Student: What surface of the target does this binder cover?

Tutor: A patch rich in leucine and proline, formed by loops, helical segments and neighboring strands, with several arginines alongside. It belongs to a coenzyme Q-binding protein COQ10 START domain-containing protein from unclassified Elusimicrobiota. All structures and outcomes here are a model's predictions, plausible but untested by experiment.

Student: The target sequence is: MLTVTRRILVSAPRDSVQLYLSDLQEIAKYEPKVDAIEVSGAEQGSSASVTGRFLGLPWRGTFRFEMTKDGGYRGVMVSGPLRRMECRMILRPVIGGTLVEHEEAYELPLLMRPLKSLMRRWLDATLDNELGFIKEGAEALNRRLHLQGLEA

The starting design, a 92-residue helical minibinder, is: MKLKIRKFFRAYYSKKVKISDEEFEEALKEFLKEAGEIAEELGPEAEDKLAEFIKKADEEGADLSEEERKELIAKTVDEISDALEELEKESN

Modelled complex:
Amino acid sequence: MLTVTRRILVSAPRDSVQLYLSDLQEIAKYEPKVDAIEVSGAEQGSSASVTGRFLGLPWRGTFRFEMTKDGGYRGVMVSGPLRRMECRMILRPVIGGTLVEHEEAYELPLLMRPLKSLMRRWLDATLDNELGFIKEGAEALNRRLHLQGLEA
Amino acid sequence: MKLKIRKFFRAYYSKKVKISDEEFEEALKEFLKEAGEIAEELGPEAEDKLAEFIKKADEEGADLSEEERKELIAKTVDEISDALEELEKESN
């Protein structure tokens, strides 16, 4: 099992970050590994058909997503090329905004196992990049909401 | 597919050379990058075929030792290379 965890401070309230993350159809905007996503299902739980790139390799699979009480989500691969894949997005209110923690856990296919340490380094960089996009998107959304409503 | 990468894995798979773990890893990284680029250029059929070989190898390798898995990886690289070359010829 390969587990990678990265964190970023987002200068926006948790509710703004939560709103930005709540539209799973838009996950490709901040997830570089995802090329396309088709979401179906109820508000409490969603199924997603995903296509994308993983270390340059094409992949496709289906995921089940659950929104969590902290405003983030948890995802589990139901079918796909990996033996196991899980992800979490965790939101913690802090001074100055929201600490966003993203964790991905993989059970690698045979062809990738010799590359585990390279995969870890690549995932570290990829998750940092993803969190950077989330920061930009959530902060922009927060500014837009502030302008629209000037809410408390 | 670069002939050098195929010759490298064929030599390993046939046990003609001893290869360090680092040399094996670097060659495998280079192969996966190139295979992905070729499959993307050729389109969905090639991408699906690449994914099929990866999954097949994973299933075949479930109960193998680490050394047996490396042999299977090298064999799978050769099989993927053959499949991609055939699809490239069909696109000419």

What happens in the first round, with binder substitutions I54L and L72A?

Tutor: Ile54 in helix 3 rests against target Pro109 and Leu111, and Leu72 in helix 4 against target Leu110. The variant ranks far worse, and the model cannot place it reliably. Reshaping one hydrophobic side chain while shortening another probably spoils the fit, though their effects cannot be separated. The starting design remains the running best.

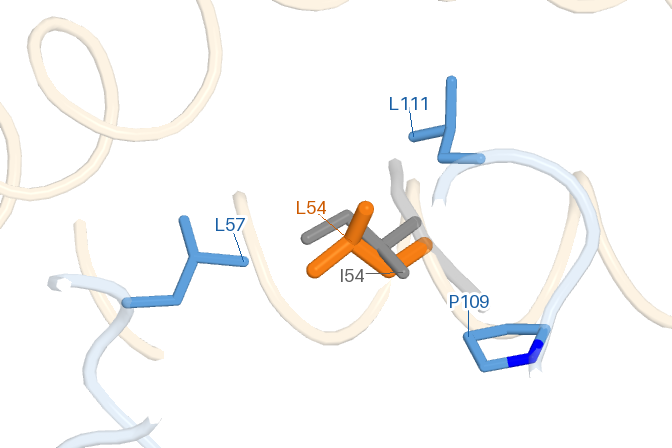
I54L near target Leu57, Pro109 and Leu111, with the old side chain gray, the new one orange and target residues blue. Only one of the repeated predictions is pictured each time, with dashes for its possible hydrogen bonds; only those that persist from model to model count as bonds in the text.

Student: What about A62E with R69Q?

Tutor: Ala62 in helix 3 grazes target Arg83. Arg69 in helix 4 lies against target Leu110, close to the target's positive Arg113. This is a better predicted binder and becomes the running best. Glu62 still only grazes Arg83, while neutral Gln69 keeps the Leu110 contact. Relief of charge repulsion is the likely reason, although neither substitution is tested alone.

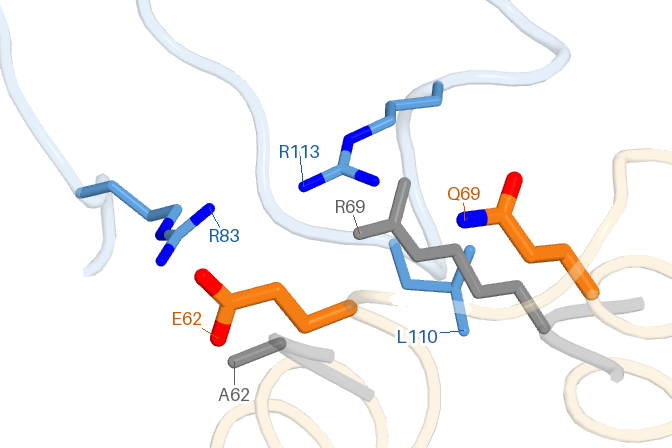
R69Q and A62E with target Arg83, Leu110 and Arg113.

Student: With those carried forward, what does K55M do?

Tutor: Lys55 in helix 3 has no consistent partner on the target. Computed binding is about the same, so the substitution is dropped. Methionine reaches target Pro81, but that nonpolar contact brings no clear benefit in this design.

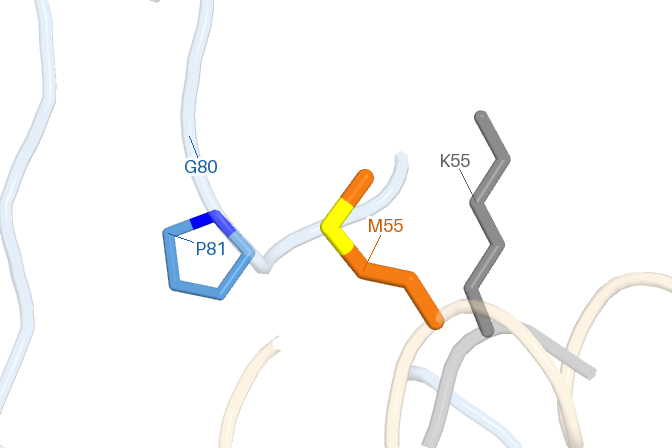
K55M beside target Gly80 and Pro81.

Student: And K33Q with E40D, both in helix 2?

Tutor: Lys33 brushes target Leu55 and Gly56, and Glu40 forms a salt bridge with target Arg53. The ranking hardly moves, and neither is kept. Gln33 brushes Leu55 and Asp40 preserves the bridge, suggesting that either acid can serve there.

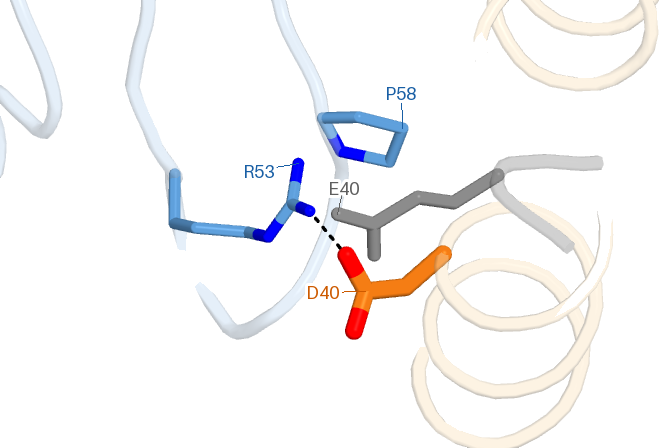
E40D with target Arg53 and Pro58.

Student: How do K33F and L72F fare?

Tutor: Lys33 only skims target Leu55 and Gly56, while Leu72 contacts target Leu110. The variant is about as likely to bind, by the model, and is set aside. Phe33 settles against Leu55 and Gly56, and Phe72 retains Leu110. Binder Ile54 gains contact with target Leu111, but binder Glu47 loses a salt bridge to target Arg60, so gains and losses may cancel.

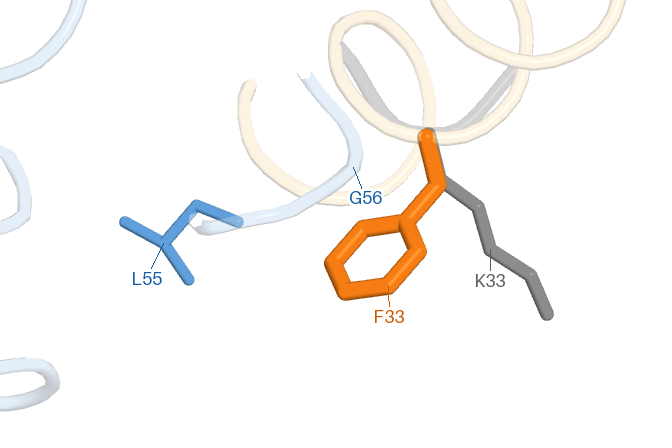
K33F beside target Leu55 and Gly56.

Student: What comes of K7E with L32I?

Tutor: Lys7 in helix 1 makes no lasting target contact, and Leu32 in helix 2 leans on target Leu57. Predicted binding holds level, leaving the running best unchanged. Ile32, similarly hydrophobic, keeps that contact. Target Leu111 gains binder Ile54 as a partner and loses binder Thr76.

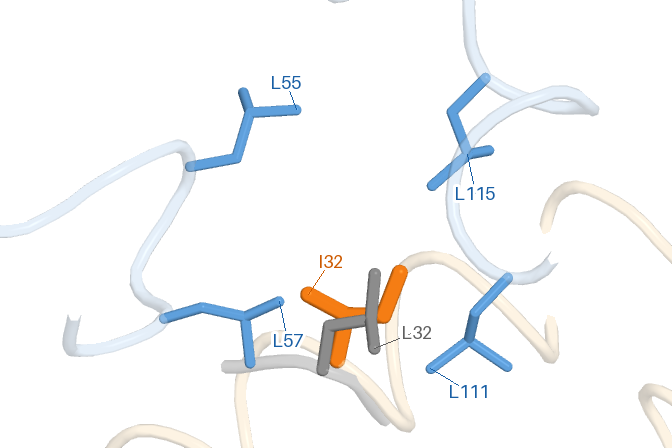
L32I among target Leu55, Leu57, Leu111 and Leu115.

Student: And the round with L28E and E47D?

Tutor: Leu28 in helix 2 covers target Pro114 and Leu115. Glu47 in helix 3 touches target Pro58 and pairs with target Arg60. Computed binding goes down, so both substitutions are discarded. Neither new residue holds a steady contact, plausibly because Glu28 is charged against a nonpolar loop and Asp47 is too short. Binder Ile54 gains target Leu111, but binder Leu32 loses target Leu57, and binder Asp58 loses its bridge to target Arg113.

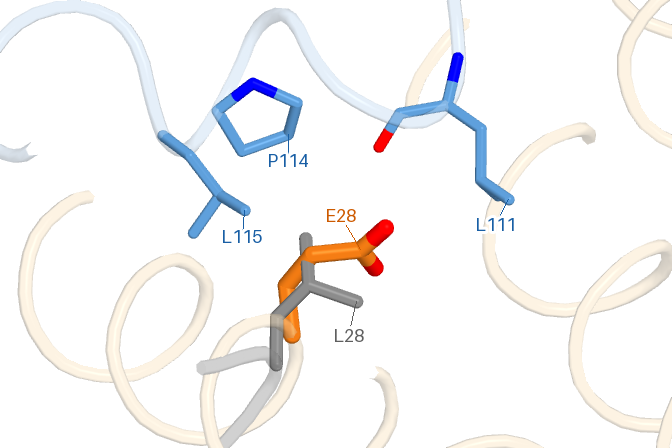
L28E near target Leu111, Pro114 and Leu115.

Student: What does L32K do alone?

Tutor: Leu32 sits against target Leu57. The result is a far poorer predicted binder, with no dependable placement, and is not kept. Since isoleucine is tolerated here, the likely problem is putting a charge among hydrophobic side chains, where it gives up water without finding a partner.

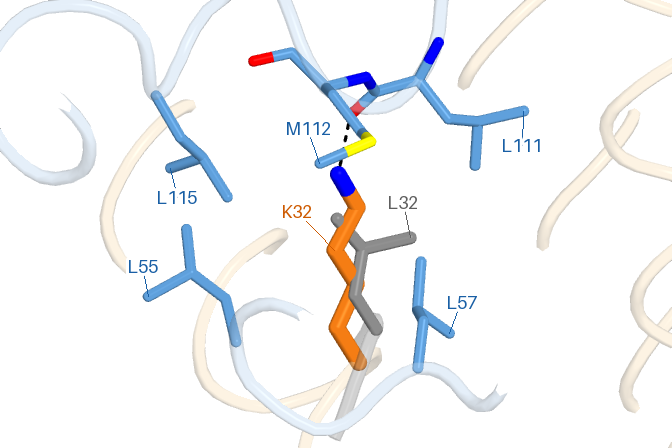
L32K among target Leu55, Leu57, Leu111, Met112 and Leu115.

Student: How about E25K with L28P?

Tutor: Both positions are in helix 2, where Glu25 touches target Leu115, and Leu28 touches both that residue and target Pro114. The pair ranks far worse and is dropped, with no bound arrangement predicted confidently. Proline lacks the backbone hydrogen that a helix needs and may distort it, though the charge reversal could also contribute.

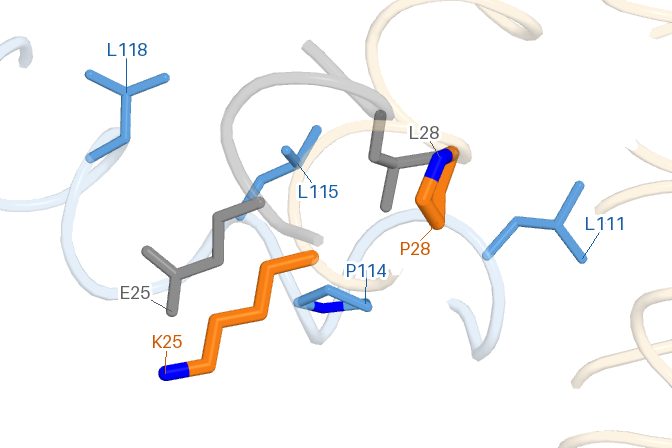
L28P and E25K with target Leu111, Pro114, Leu115 and Leu118.

Student: What follows from K4T and F24Y?

Tutor: Lys4 in helix 1 has no regular target partner, and Phe24 in helix 2 meets target Pro114. Computed binding is essentially unchanged, and neither is adopted. Tyrosine keeps the proline contact, its hydroxyl apparently adding little.

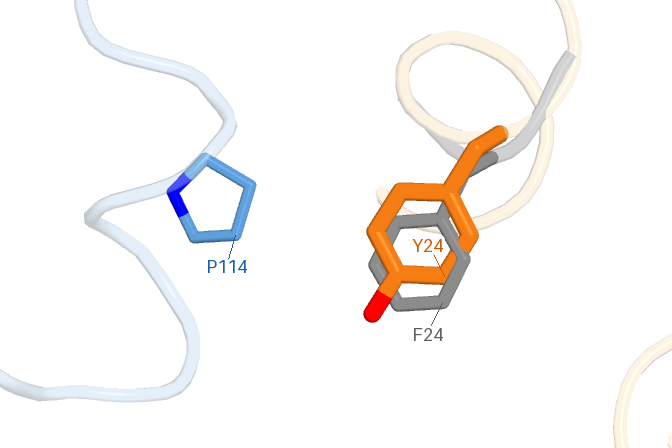
F24Y beside target Pro114.

Student: And E62D with I73E?

Tutor: Glu62 grazes target Arg83, while Ile73 in helix 4 nestles against target Leu110, Leu111 and Pro114. By the model, this variant is far less likely to bind, and it is discarded. Its position on the target is uncertain. A carboxylate facing that nonpolar cluster seems a likelier cause than shortening a peripheral acid, but the round does not isolate it.

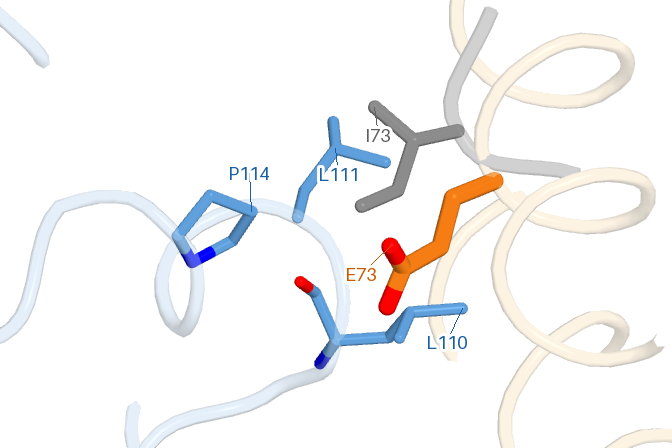
I73E near target Leu110, Leu111 and Pro114, with the variant laid onto the earlier design's pose.

Student: What about E25D?

Tutor: Glu25 lies against target Leu115. The design ranks about the same, so glutamate stays. Asp25 touches target Pro114 instead, which suggests some freedom in how this position meets the loop.

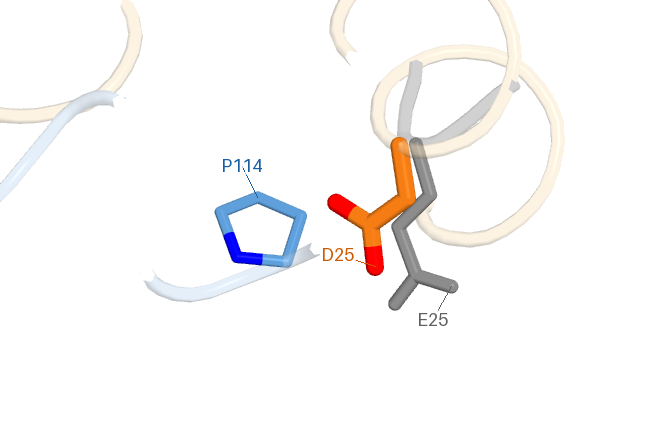
E25D beside target Pro114, with the old binder laid onto the new pose.

Student: How does E47I turn out?

Tutor: Glu47 contacts target Pro58 and forms the salt bridge with target Arg60. Computed binding goes up, making this the running best. Ile47 gives up the bridge but lies against both Pro58 and target Trp59. Hydrophobic contact with this strand appears to be worth more than the ion pair, which must compete with water.

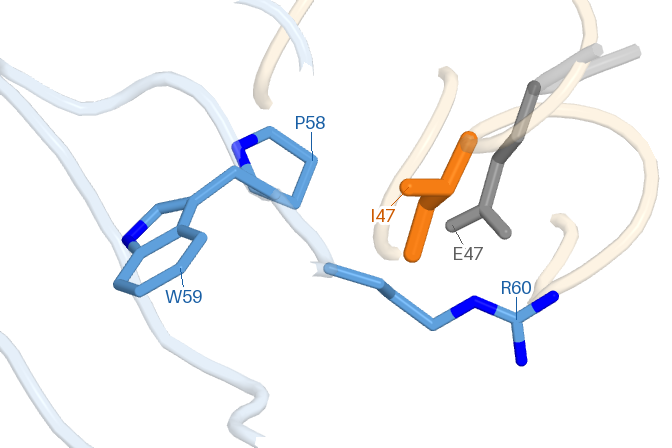
E47I with target Pro58, Trp59 and Arg60.

Student: On that design, what do L28A and L72Q do?

Tutor: Leu28 covers target Pro114 and Leu115, and Leu72 meets target Leu110. They give a far poorer predicted binder and are left behind. Ala28 retains only Leu115, while Gln72 still reaches Leu110. Binder Phe24 gains Pro114, and target Leu111 gains binder Leu32 but loses binder Thr76. One smaller and one more polar side chain probably provide too little hydrophobic cover.

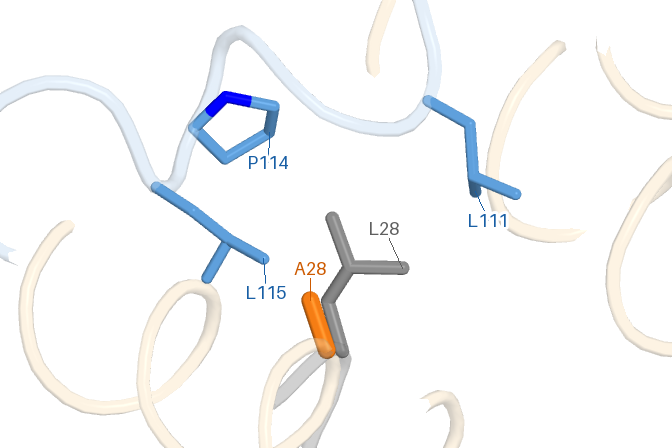
L28A near target Leu111, Pro114 and Leu115.

Student: And L32M with I73E?

Tutor: Leu32 now only skims target Leu57, Leu111 and Leu115, while Ile73 contacts target Leu110, Leu111 and Pro114. Computed binding drops sharply, and the running best stands. Met32 meets Leu111, and Glu73 keeps its two leucines but loses Pro114. Binder Lys29, Leu72 and Thr76 lose target Leu118, Leu110 and Leu111, respectively. Both variants containing Glu73 fare badly, which points toward that charge without proving it responsible.

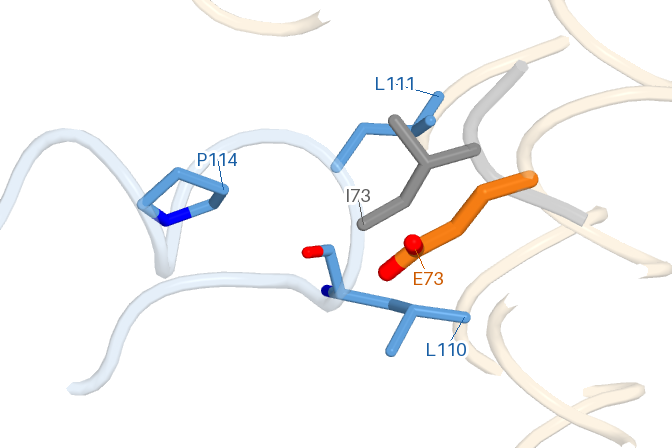
I73E with target Leu110, Leu111 and Pro114.

Student: What happens with F24L and K55M?

Tutor: In the running best, Phe24 lightly touches target Pro114, and Lys55 is just within reach of target Gly80. The pair ranks better and is carried forward. Leu24 remains marginal, whereas Met55 fits against target Pro81, Leu82 and Pro109. Binder Leu28 loses target Leu115, and binder Ile73 loses Pro114. Methionine's broader nonpolar contact may explain the gain, but K55M alone makes no clear difference in its earlier round, so Ile47 or Leu24 may matter too.

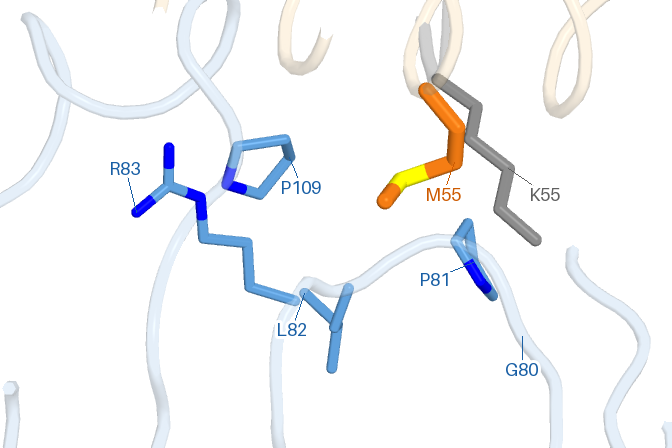
K55M among target Gly80, Pro81, Leu82, Arg83 and Pro109.

Student: How about A57L and D58V, in helix 3?

Tutor: Ala57 brushes target Leu110. Asp58 rests against target Arg83 and Pro109, forms salt bridges with target Arg83 and Arg113, and hydrogen-bonds to the Leu110 backbone. The variant is far less likely to bind, by the model, and is dropped. No trustworthy complex emerges. Valine can replace neither the bridges nor the hydrogen bond, a likely cause, although Leu57 might also crowd the interface.

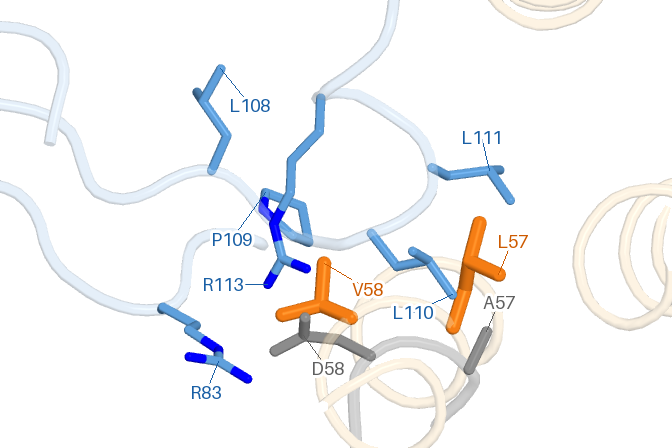
D58V and A57L near target Arg83, Pro109, Leu110 and Arg113, with the variant laid onto the earlier design's pose.

Student: And G36F with Q69M?

Tutor: Gly36 in helix 2 makes glancing contact with target Leu57 and Pro58, and Gln69 lies against target Leu110. This design ranks far worse and is not kept. Yet Phe36 presses against Leu57 and Pro58, Met69 retains Leu110, and binder Lys29 gains target Leu115. The contacts do not explain the decline.

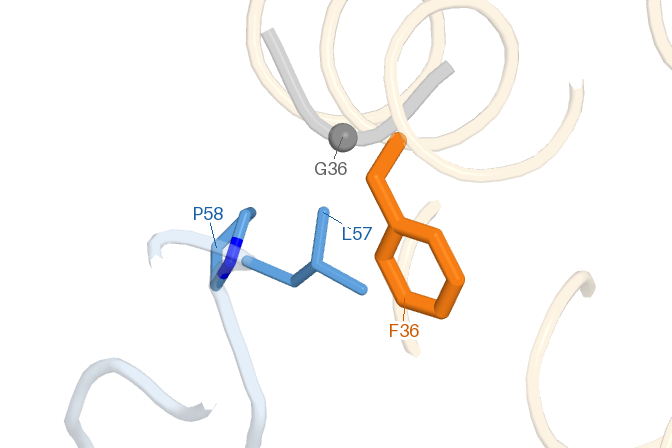
G36F beside target Leu57 and Pro58.

Student: Which design is best overall?

Tutor: The one carrying F24L, E47I, K55M, A62E and R69Q. It is a far better predicted binder than the start, with a confidently modelled interface. Its sequence is: MKLKIRKFFRAYYSKKVKISDEELEEALKEFLKEAGEIAEELGPEAIDKLAEFIMKADEEGEDLSEEEQKELIAKTVDEISDALEELEKESN

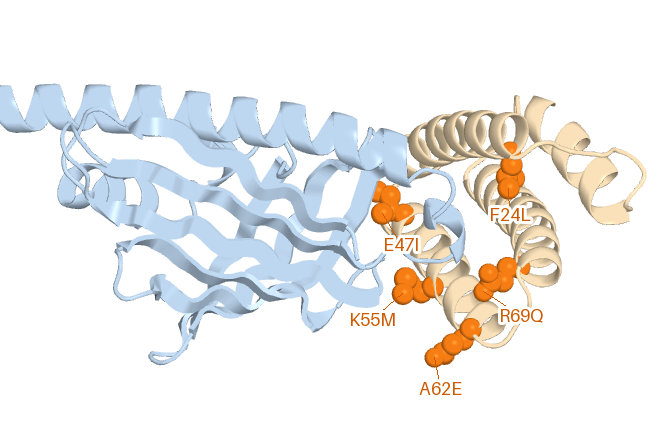
The whole final complex, with the target pale blue, the binder pale orange and side chains that differ from the start as orange spheres.

Student: So what does this target want from a binder?

Tutor: The predictions favor hydrophobic cover for its leucines and prolines. Binder Leu28 meets target Pro114, and binder Ile54, Leu72, Ile73 and Thr76 cover target Pro109 through Leu111. Binder Ile47 extends that cover to target Pro58 and Trp59, and binder Met55 to target Pro81 and Leu82.

They also favor acids facing the arginines. Binder Asp58 pairs with target Arg83 and Arg113 while holding the target backbone, and binder Glu40 and Asp48 pair with target Arg53 and Arg60, respectively. At binder position 69, neutral glutamine appears preferable to arginine.

They argue against charge at binder positions 28, 32 and 73, proline within helix 2, trimming the leucines at 28 and 72, and replacing Asp58 with a nonpolar residue, though most of that evidence comes from paired substitutions. Bulk alone is no guide, since the variants with phenylalanine at binder position 33 or 36 add contacts without improving predicted binding.